Biochemist: A tryptophan in a loop near the C-terminus stands out in our target, a DUF551 domain-containing protein from Alphaproteobacteria.

The target sequence is: MGWNFNMDEAPRGHTEIRQRTVKNGAVAEYEHHVPARIIAAGNDGVVTVSRWLPKEGRWNMYSKDTPPMAWQPWPDHPEKTND

The starting antibody Fv is: VH: EVQLQQSGAELVRPGALVKLSCKASGFTFTNHLMHWVKQRPEQGLEWIGWIMPQNGIPIYDPRFRGKASITADTSSNTAYLQLSSLTSEDAAVYYCATSTFSHPGLAEYWGQGTTLTVSA VL: DIQMTQSPSSLFASLGGKVTITCKASQDIENYVAWFQHKPGKGPRLLIHYASNLEPGIPSRFSGSGSGRDYSFSISNLEPEDIATYYCLQYLNHSTFGGGTKLEIK

Predicted starting complex, target first:
């Protein structure tokens, strides 16, 4: 398994619109960010587990000005998806 | 039953190198992460790093980069911790532990520990 | 990297009493905190994960709470077997232990 040096291709998670019942019984919508983990490599040779922080515009453990140089996907859960 | 069996106590000289081992059983080794943790009596538990045996990629706490090297052998279900340039500060009990991919940082099951003594 | 500041470093308490230990993270860790019990000669034992979820087989007198950066761990109805050192662990990214709390019971 090799490193991907295109950080634009790294998964950033997604945003879902979810619903909750508020105090008067009405339904309100809100945004929920579902993160995606990656294995990230920095320019300093350090490898981390990271995820995209959409509000901050950066990868966790990395500054906005110094993003990871490369990434690999986080392994899938071994459980079957057919439920 | 999850079990982590660590190698026996070590007595080593300053400046030497040591390699500690942790043999796993009771789970699929390539579906877990293997952690190493240092424990000195007055310093508490210090996370050294982990390895993902599936891809052989280690991750280290900054304090242990250059000191520790973590490897894994999937044919023997064994993780290793190598410590270089030993000093008295490296004398400690070292634990291995394991976690799943769902909560990779959550070291859930632990070995019995290996005591490392560094004598002048 | 994420720092965990655990307080206090040591405690003395009476049998049947209650103690509370706190951990403060250097950033929001989204409830990804665990609490461990460590006794000499044994590996650490996981008590609580995700801030408040008791592990199977752990008595209900152990509890955890908190959010954001601020987390607490309590033991009520203290028993002699609770003599140990307790650690918080953040696991949002990798792992970072707090400095530990040594509990003595009189």
């Amino acid at each position: 398994m090799g490193w991907n040096f295109n950080m634009d291709e790294a998964p950033r998670g997604h945003t879902e619109i979810r619903q909750r019942t508020v105090k008067n019984g009405a339904v309100a919508e809100y945004e929920h960010h579902v993160p995606a983990r990656i294995i990230a490599a920095g320019n300093d040779g350090v490898v981390t587990v990271s995820r995209w922080l959409p509000k901050e515009g950066r990868w966790n453990m990395y500054s906005k000005d110094t993003p990871p140089m490369a990434w690999q996907p986080w392994p899938d859960h071994p459980e079957k998806t057919n439920d | 039953e999850v079990q982590l069996q660590q190698s026996g106590a070590e007595l080593v000289r300053p400046g030497a190198l040591v390699k500690l081992s942790c043999k796993a059983s009771g789970f699929t080794f390539t579906n877990h992460l293997m952690h190493w943790v240092k424990q000195r009596p007055e310093q508490g538990l210090e996370w050294i790093g982990w390895i993902m045996p599936q891809n052989g990629i280690p991750i280290y706490d900054p304090r242990f980069r250059g000191k520790a090297s973590i490897t894994a052998d999937t044919s023997s279900n064994t993780a290793y911790l190598q410590l270089s340039s030993l000093t008295s500060e490296d004398a400690a009990v070292y634990y291995c532990a394991t976690s799943t991919f769902s909560h990779p940082g959550l070291a859930e099951y632990w070995g019995q520990g290996t005591t490392l003594t560094v004598s002048a | 990297d994420i720092q965990m500041t655990q307080s206090p470093s040591s405690l003395f308490a009476s049998l049947g009493g209650k103690v509370t230990i706190t951990c403060k993270a250097s950033q929001d860790i989204e409830n990804y905190v665990a609490w461990f019990q460590h006794k000499p000669g044994k590996g650490p034992r996981l008590l609580i994960h995700y801030a408040s979820n008791l592990e199977p087989g752990i008595p209900s007198r152990f509890s955890g709470s908190g959010s954001g950066r601020d987390y607490s761990f309590s033991i009520s109805n203290l028993e002699p077997e609770d003599i140990a050192t307790y650690y918080c662990l953040q696991y949002l990214n990798h792992s970072t232990f707090g400095g530990g709390t040594k509990l003595e019971i009189k």

How should I read the results?

Structural biologist: The structures and binding effects may be plausible, but all are computed rather than measured. Numbering is sequential along each chain. HC and LC mark the antibody's heavy and light chains, and unmarked residues are the target's. Each variant is compared with the parent sequence, the best design so far.

Biochemist: What does HC F101->L do in CDR-H3?

Structural biologist: It ranks higher and becomes the parent sequence. The starting antibody cannot be placed reliably on the target, whereas HC L101 rests against the tryptophan, W74, and against P75, with backbone hydrogen bonds to R37 and W74. Leucine may be easier to accommodate in this background.

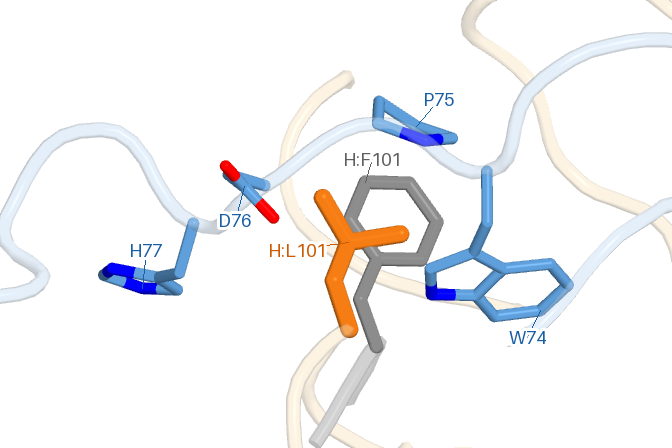
HC F101->L beside target W74, P75, D76 and H77, with the old side chain gray, the new one orange and target residues blue. These views use one predicted model apiece and draw its polar contacts as dashes; some don't hold up in repeat predictions, and the text doesn't count them.

Biochemist: And LC N53->K, in CDR-L2?

Structural biologist: That is predicted to bind far worse. The asparagine has no consistent target contact, yet with lysine the antibody's placement becomes uncertain. The contacts don't explain why.

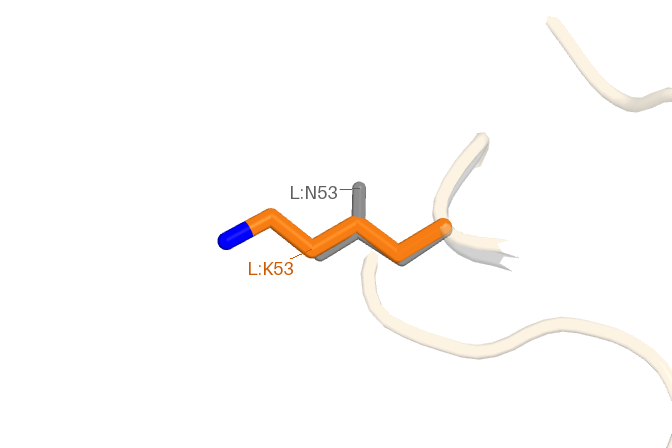
LC N53->K overlaid on the parent's pose, with no target residue near enough to draw.

Biochemist: How does HC L101->Y fare?

Structural biologist: It ranks lower. Leucine's packing and backbone bonds give way to an ill-defined complex. Perhaps the long, hydroxyl-bearing ring fits poorly against the W74 loop.

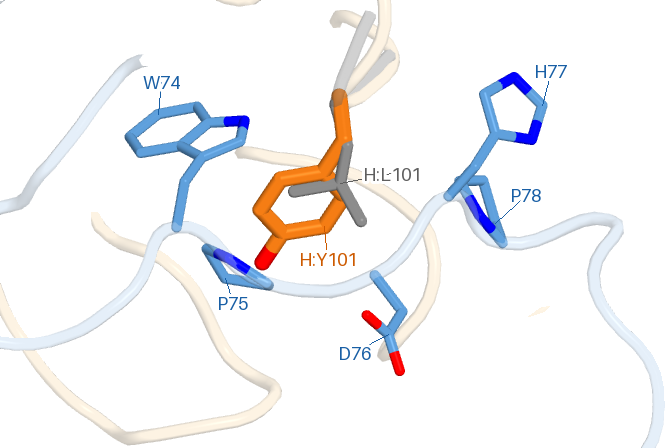
HC L101->Y with target residues W74 through P78.

Biochemist: What about HC Q54->I together with HC P58->A, in CDR-H2?

Structural biologist: The pair is predicted to boost binding greatly, and both carry forward. HC 54 lies against P75 before and after, HC 58 only grazes V47 in either form, and HC L33 loses its packing on W74. Isoleucine plausibly suits the nonpolar P75 ring better than glutamine does, but neither substitution can be credited alone.

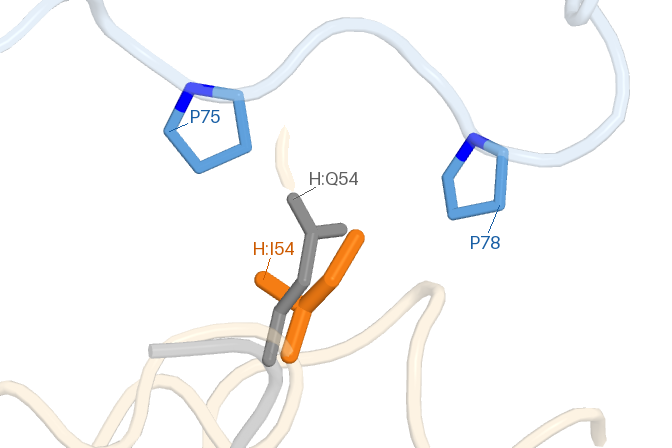
HC Q54->I near target P75 and P78.

Biochemist: What happens with HC P104->L in CDR-H3?

Structural biologist: It is computed to be highly unfavorable. The proline sits against R37 and W74, and with leucine no dependable binding mode emerges. The compact ring may both fit that surface and hold CDR-H3 in shape.

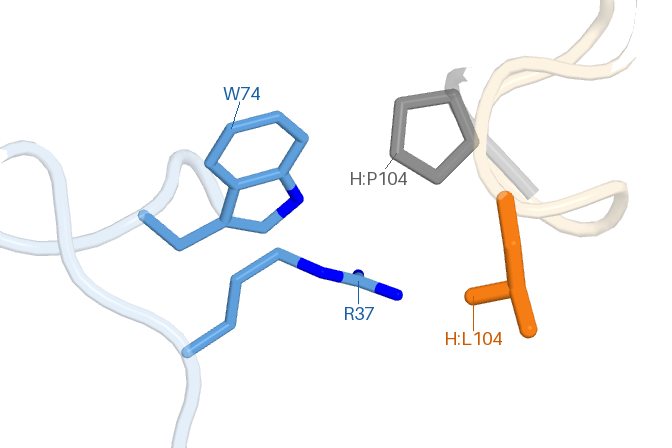
HC P104->L overlaid on the parent's pose, beside target R37 and W74.

Biochemist: And HC L33->S, in CDR-H1?

Structural biologist: This variant ranks far lower. The leucine only brushes W74, yet serine leaves the docking uncertain. So light a contact hardly explains that, though the hydrophobic bulk might support neighboring antibody loops.

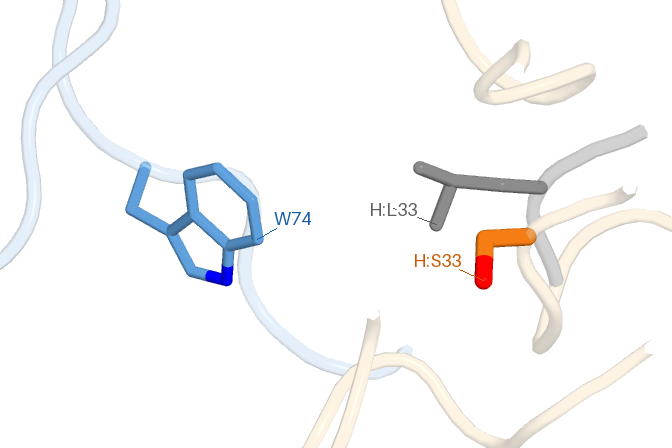
HC L33->S near target W74.

Biochemist: Suppose HC T28->E in CDR-H1 comes with HC S102->D in CDR-H3?

Structural biologist: Together they are predicted to diminish binding sharply. In the parent, HC T28 skims E79 and HC S102 has a backbone hydrogen bond to R37. The variant docks differently: HC E28 packs and hydrogen-bonds with H77, while HC D102 forms salt bridges with R37 and R51, lies against R51, and makes backbone bonds to R51 and N60. These attractive contacts belong to another pose, so they do not simply add to the old interface.

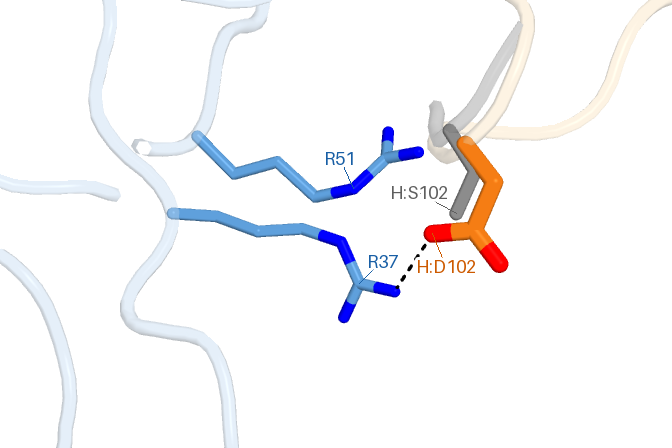
HC S102->D with target R37 and R51, the parent overlaid on the variant's pose.

Biochemist: What does HC N31->E do in CDR-H1?

Structural biologist: It is predicted to bind much worse. Asparagine contacts P78 and hydrogen-bonds to E79, whereas glutamate yields no trustworthy pose. Repulsion from E79 is a reasonable guess.

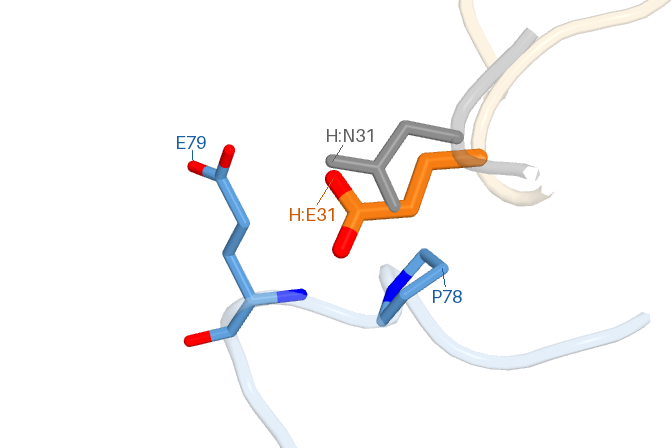
HC N31->E overlaid on the parent's pose, near target P78 and E79.

Biochemist: And HC N31->S?

Structural biologist: Its rank is essentially unchanged, so the parent sequence stays. Serine trades the P78 and E79 contacts for packing against H77, suggesting that asparagine's hydrogen bond is dispensable.

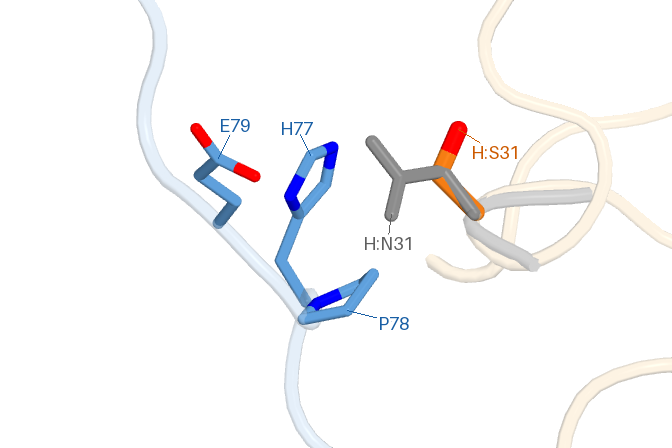
HC N31->S beside target H77, P78 and E79.

Biochemist: How about HC S102->T with LC H94->M, in CDR-L3?

Structural biologist: That combination is computed to be unfavorable. HC T102 keeps the backbone bond to R37. LC H94, however, lies along T48 and V49 and hydrogen-bonds to the V49 backbone, while methionine merely grazes M61. Losing that hold on the strand is the likelier cause, although the substitutions aren't separated.

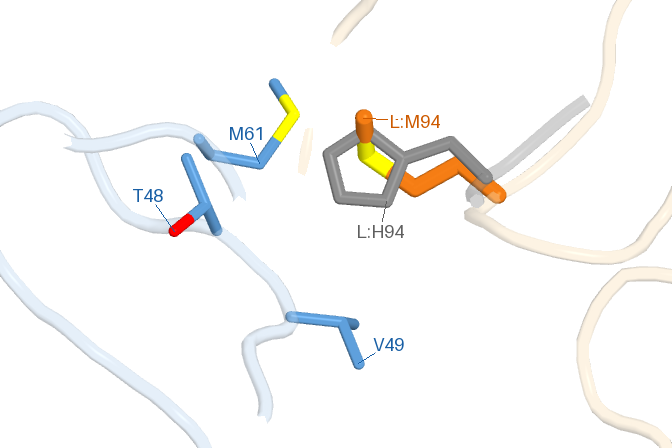
LC H94->M with target T48, V49 and M61.

Biochemist: What comes of HC I57->V plus HC I59->T, in CDR-H2?

Structural biologist: They rank far lower. In the parent, HC I57 covers I39, and HC I59 covers V47 and T48. The variant sits differently, with HC V57 on V47 and HC T59 on V46, hydrogen-bonded to the V47 backbone. These largely nonpolar strands seem to prefer the larger hydrophobic pair.

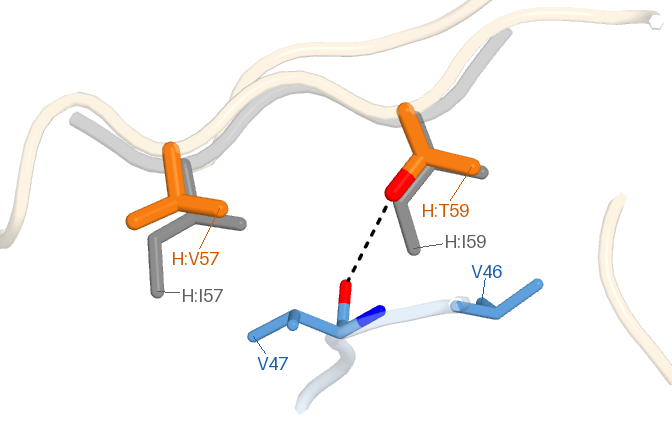
HC I57->V and HC I59->T with target V46 and V47, the parent overlaid on the variant's pose.

Biochemist: What about HC N31->G?

Structural biologist: It is predicted to bind better and joins the parent sequence. Glycine gives up asparagine's E79 bond and only skims H77 and P78, but HC T28 now packs against H77, and HC I54 against P78. Removing the side chain may let these neighbors settle closer, a benefit serine apparently doesn't deliver.

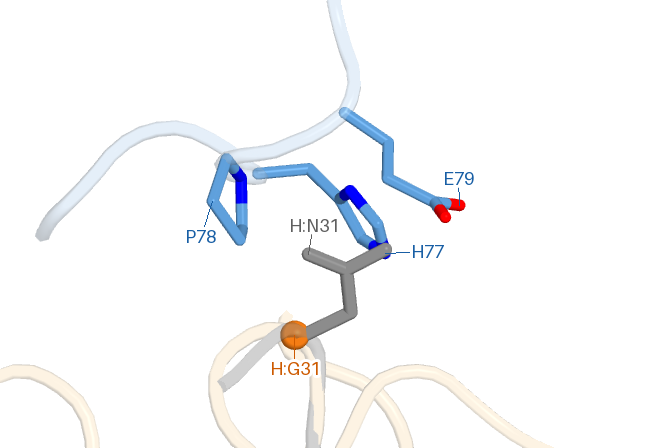
HC N31->G beside target H77, P78 and E79.

Biochemist: How does HC P104->L behave in this background?

Structural biologist: Again it ranks far lower. Leucine keeps proline's contacts with R37 and W74, and HC L33 and HC W50 gain packing on W74. But HC L101 shifts its packing from W74 to P75, and both it and HC S102 lose their backbone bonds to R37. That supports the idea that proline organizes CDR-H3.

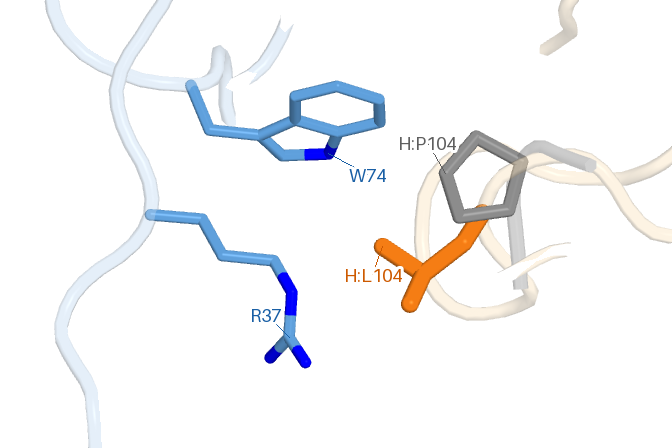
HC P104->L with target R37 and W74.

Biochemist: And HC I59->E?

Structural biologist: It is predicted to diminish binding severely. Isoleucine's fit against V47 and T48 is replaced by no convincing arrangement, probably because burying a carboxylate there is costly.

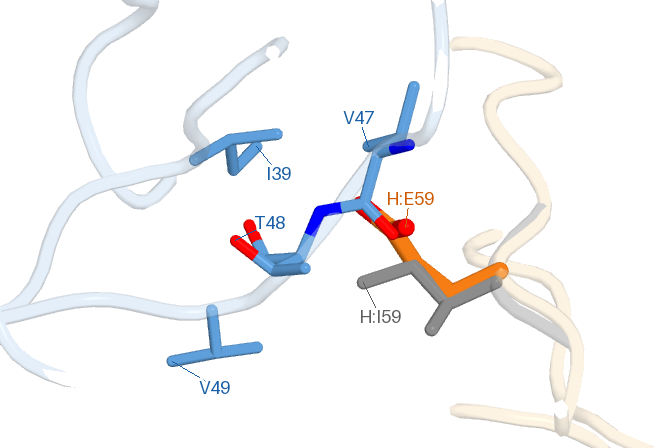
HC I59->E overlaid on the parent's pose, near target I39, V47, T48 and V49.

Biochemist: What does HC S102->N do?

Structural biologist: It is computed to be about neutral and isn't kept. The backbone bond to R37 persists, which fits an interaction that doesn't need serine specifically.

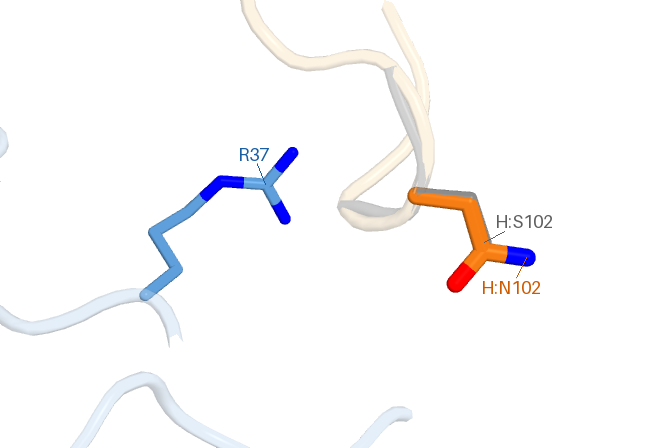
HC S102->N beside target R37.

Biochemist: What if HC L101->F comes with LC V33->L, in CDR-L1?

Structural biologist: The variant ranks about level, and the parent sequence stands. Phenylalanine keeps the backbone bonds to R37 and W74, but lies against P75, D76 and H77, where leucine now meets W74 and H77. LC 33 makes no lasting contact either way, while LC N93 gains a hydrogen bond to N60 and LC H94 reaches M61. Phenylalanine thus seems acceptable in this context, though the substitutions could offset each other.

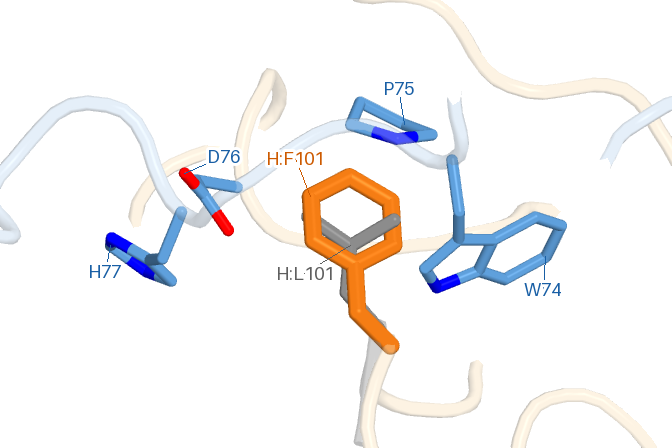
HC L101->F with target W74, P75, D76 and H77.

Biochemist: And HC L101->V?

Structural biologist: Valine is predicted to bind worse. It retains the backbone bonds and the H77 contact but no longer packs against W74, which HC L33 picks up. HC I54 also loses P78, and HC S102 its bond to R37. The side chain is probably too short.

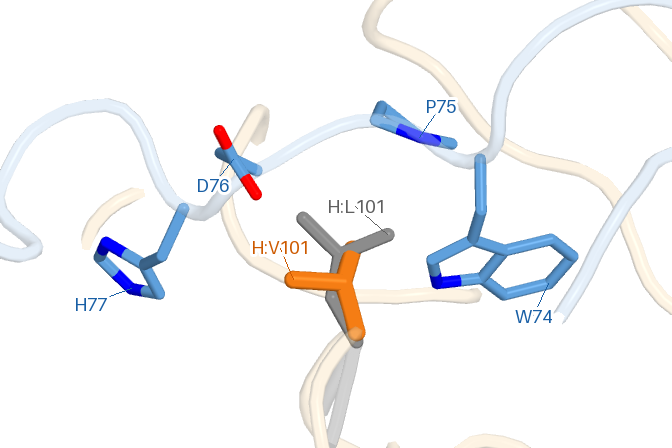
HC L101->V with target W74, P75, D76 and H77.

Biochemist: Which design comes out best overall?

Structural biologist: The one carrying HC N31->G, HC Q54->I, HC P58->A and HC F101->L. It ranks far higher than the start, with moderate confidence in its predicted interface.

Its sequence is: VH: EVQLQQSGAELVRPGALVKLSCKASGFTFTGHLMHWVKQRPEQGLEWIGWIMPINGIAIYDPRFRGKASITADTSSNTAYLQLSSLTSEDAAVYYCATSTLSHPGLAEYWGQGTTLTVSA VL: DIQMTQSPSSLFASLGGKVTITCKASQDIENYVAWFQHKPGKGPRLLIHYASNLEPGIPSRFSGSGSGRDYSFSISNLEPEDIATYYCLQYLNHSTFGGGTKLEIK

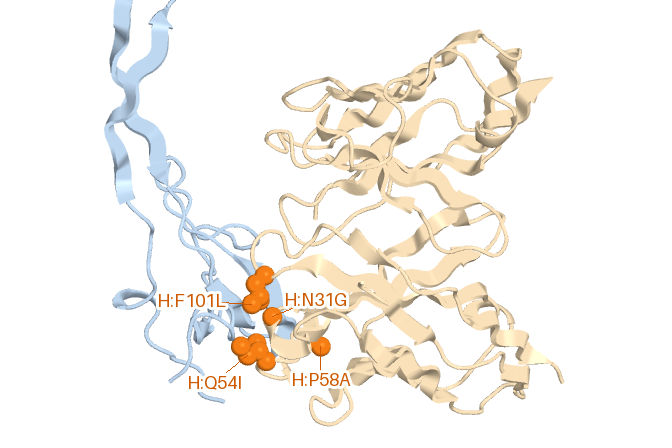
The final complex, with the target pale blue, the antibody pale orange and side chains that differ from the start as orange spheres.

Biochemist: So what does this target want from a binder?

Structural biologist: The predictions favor a CDR-H3 fitted against R37 and W74 through packing and backbone hydrogen bonds: leucine at HC 101, or phenylalanine in some contexts, neutral serine or asparagine at HC 102, and proline at HC 104. They favor a hydrophobic CDR-H2, with HC W50 and HC M52 alongside isoleucines at HC 54, 57 and 59, covering I39, V47 to V49, P75 and P78. Glycine at HC 31 appears to help HC T28 reach H77, and leucine is preferred to serine at HC 33. LC H94 holds the V49 backbone, and LC E30 forms a salt bridge with R51.

They disfavor glutamate at HC 31 or HC 59, paired acids at HC 28 and HC 102, lysine at LC 53, tyrosine or valine at HC 101, leucine at HC 104, and trimming HC I57 and HC I59 together. Overall, the predictions favor close nonpolar fit and preserved backbone bonds over added charge.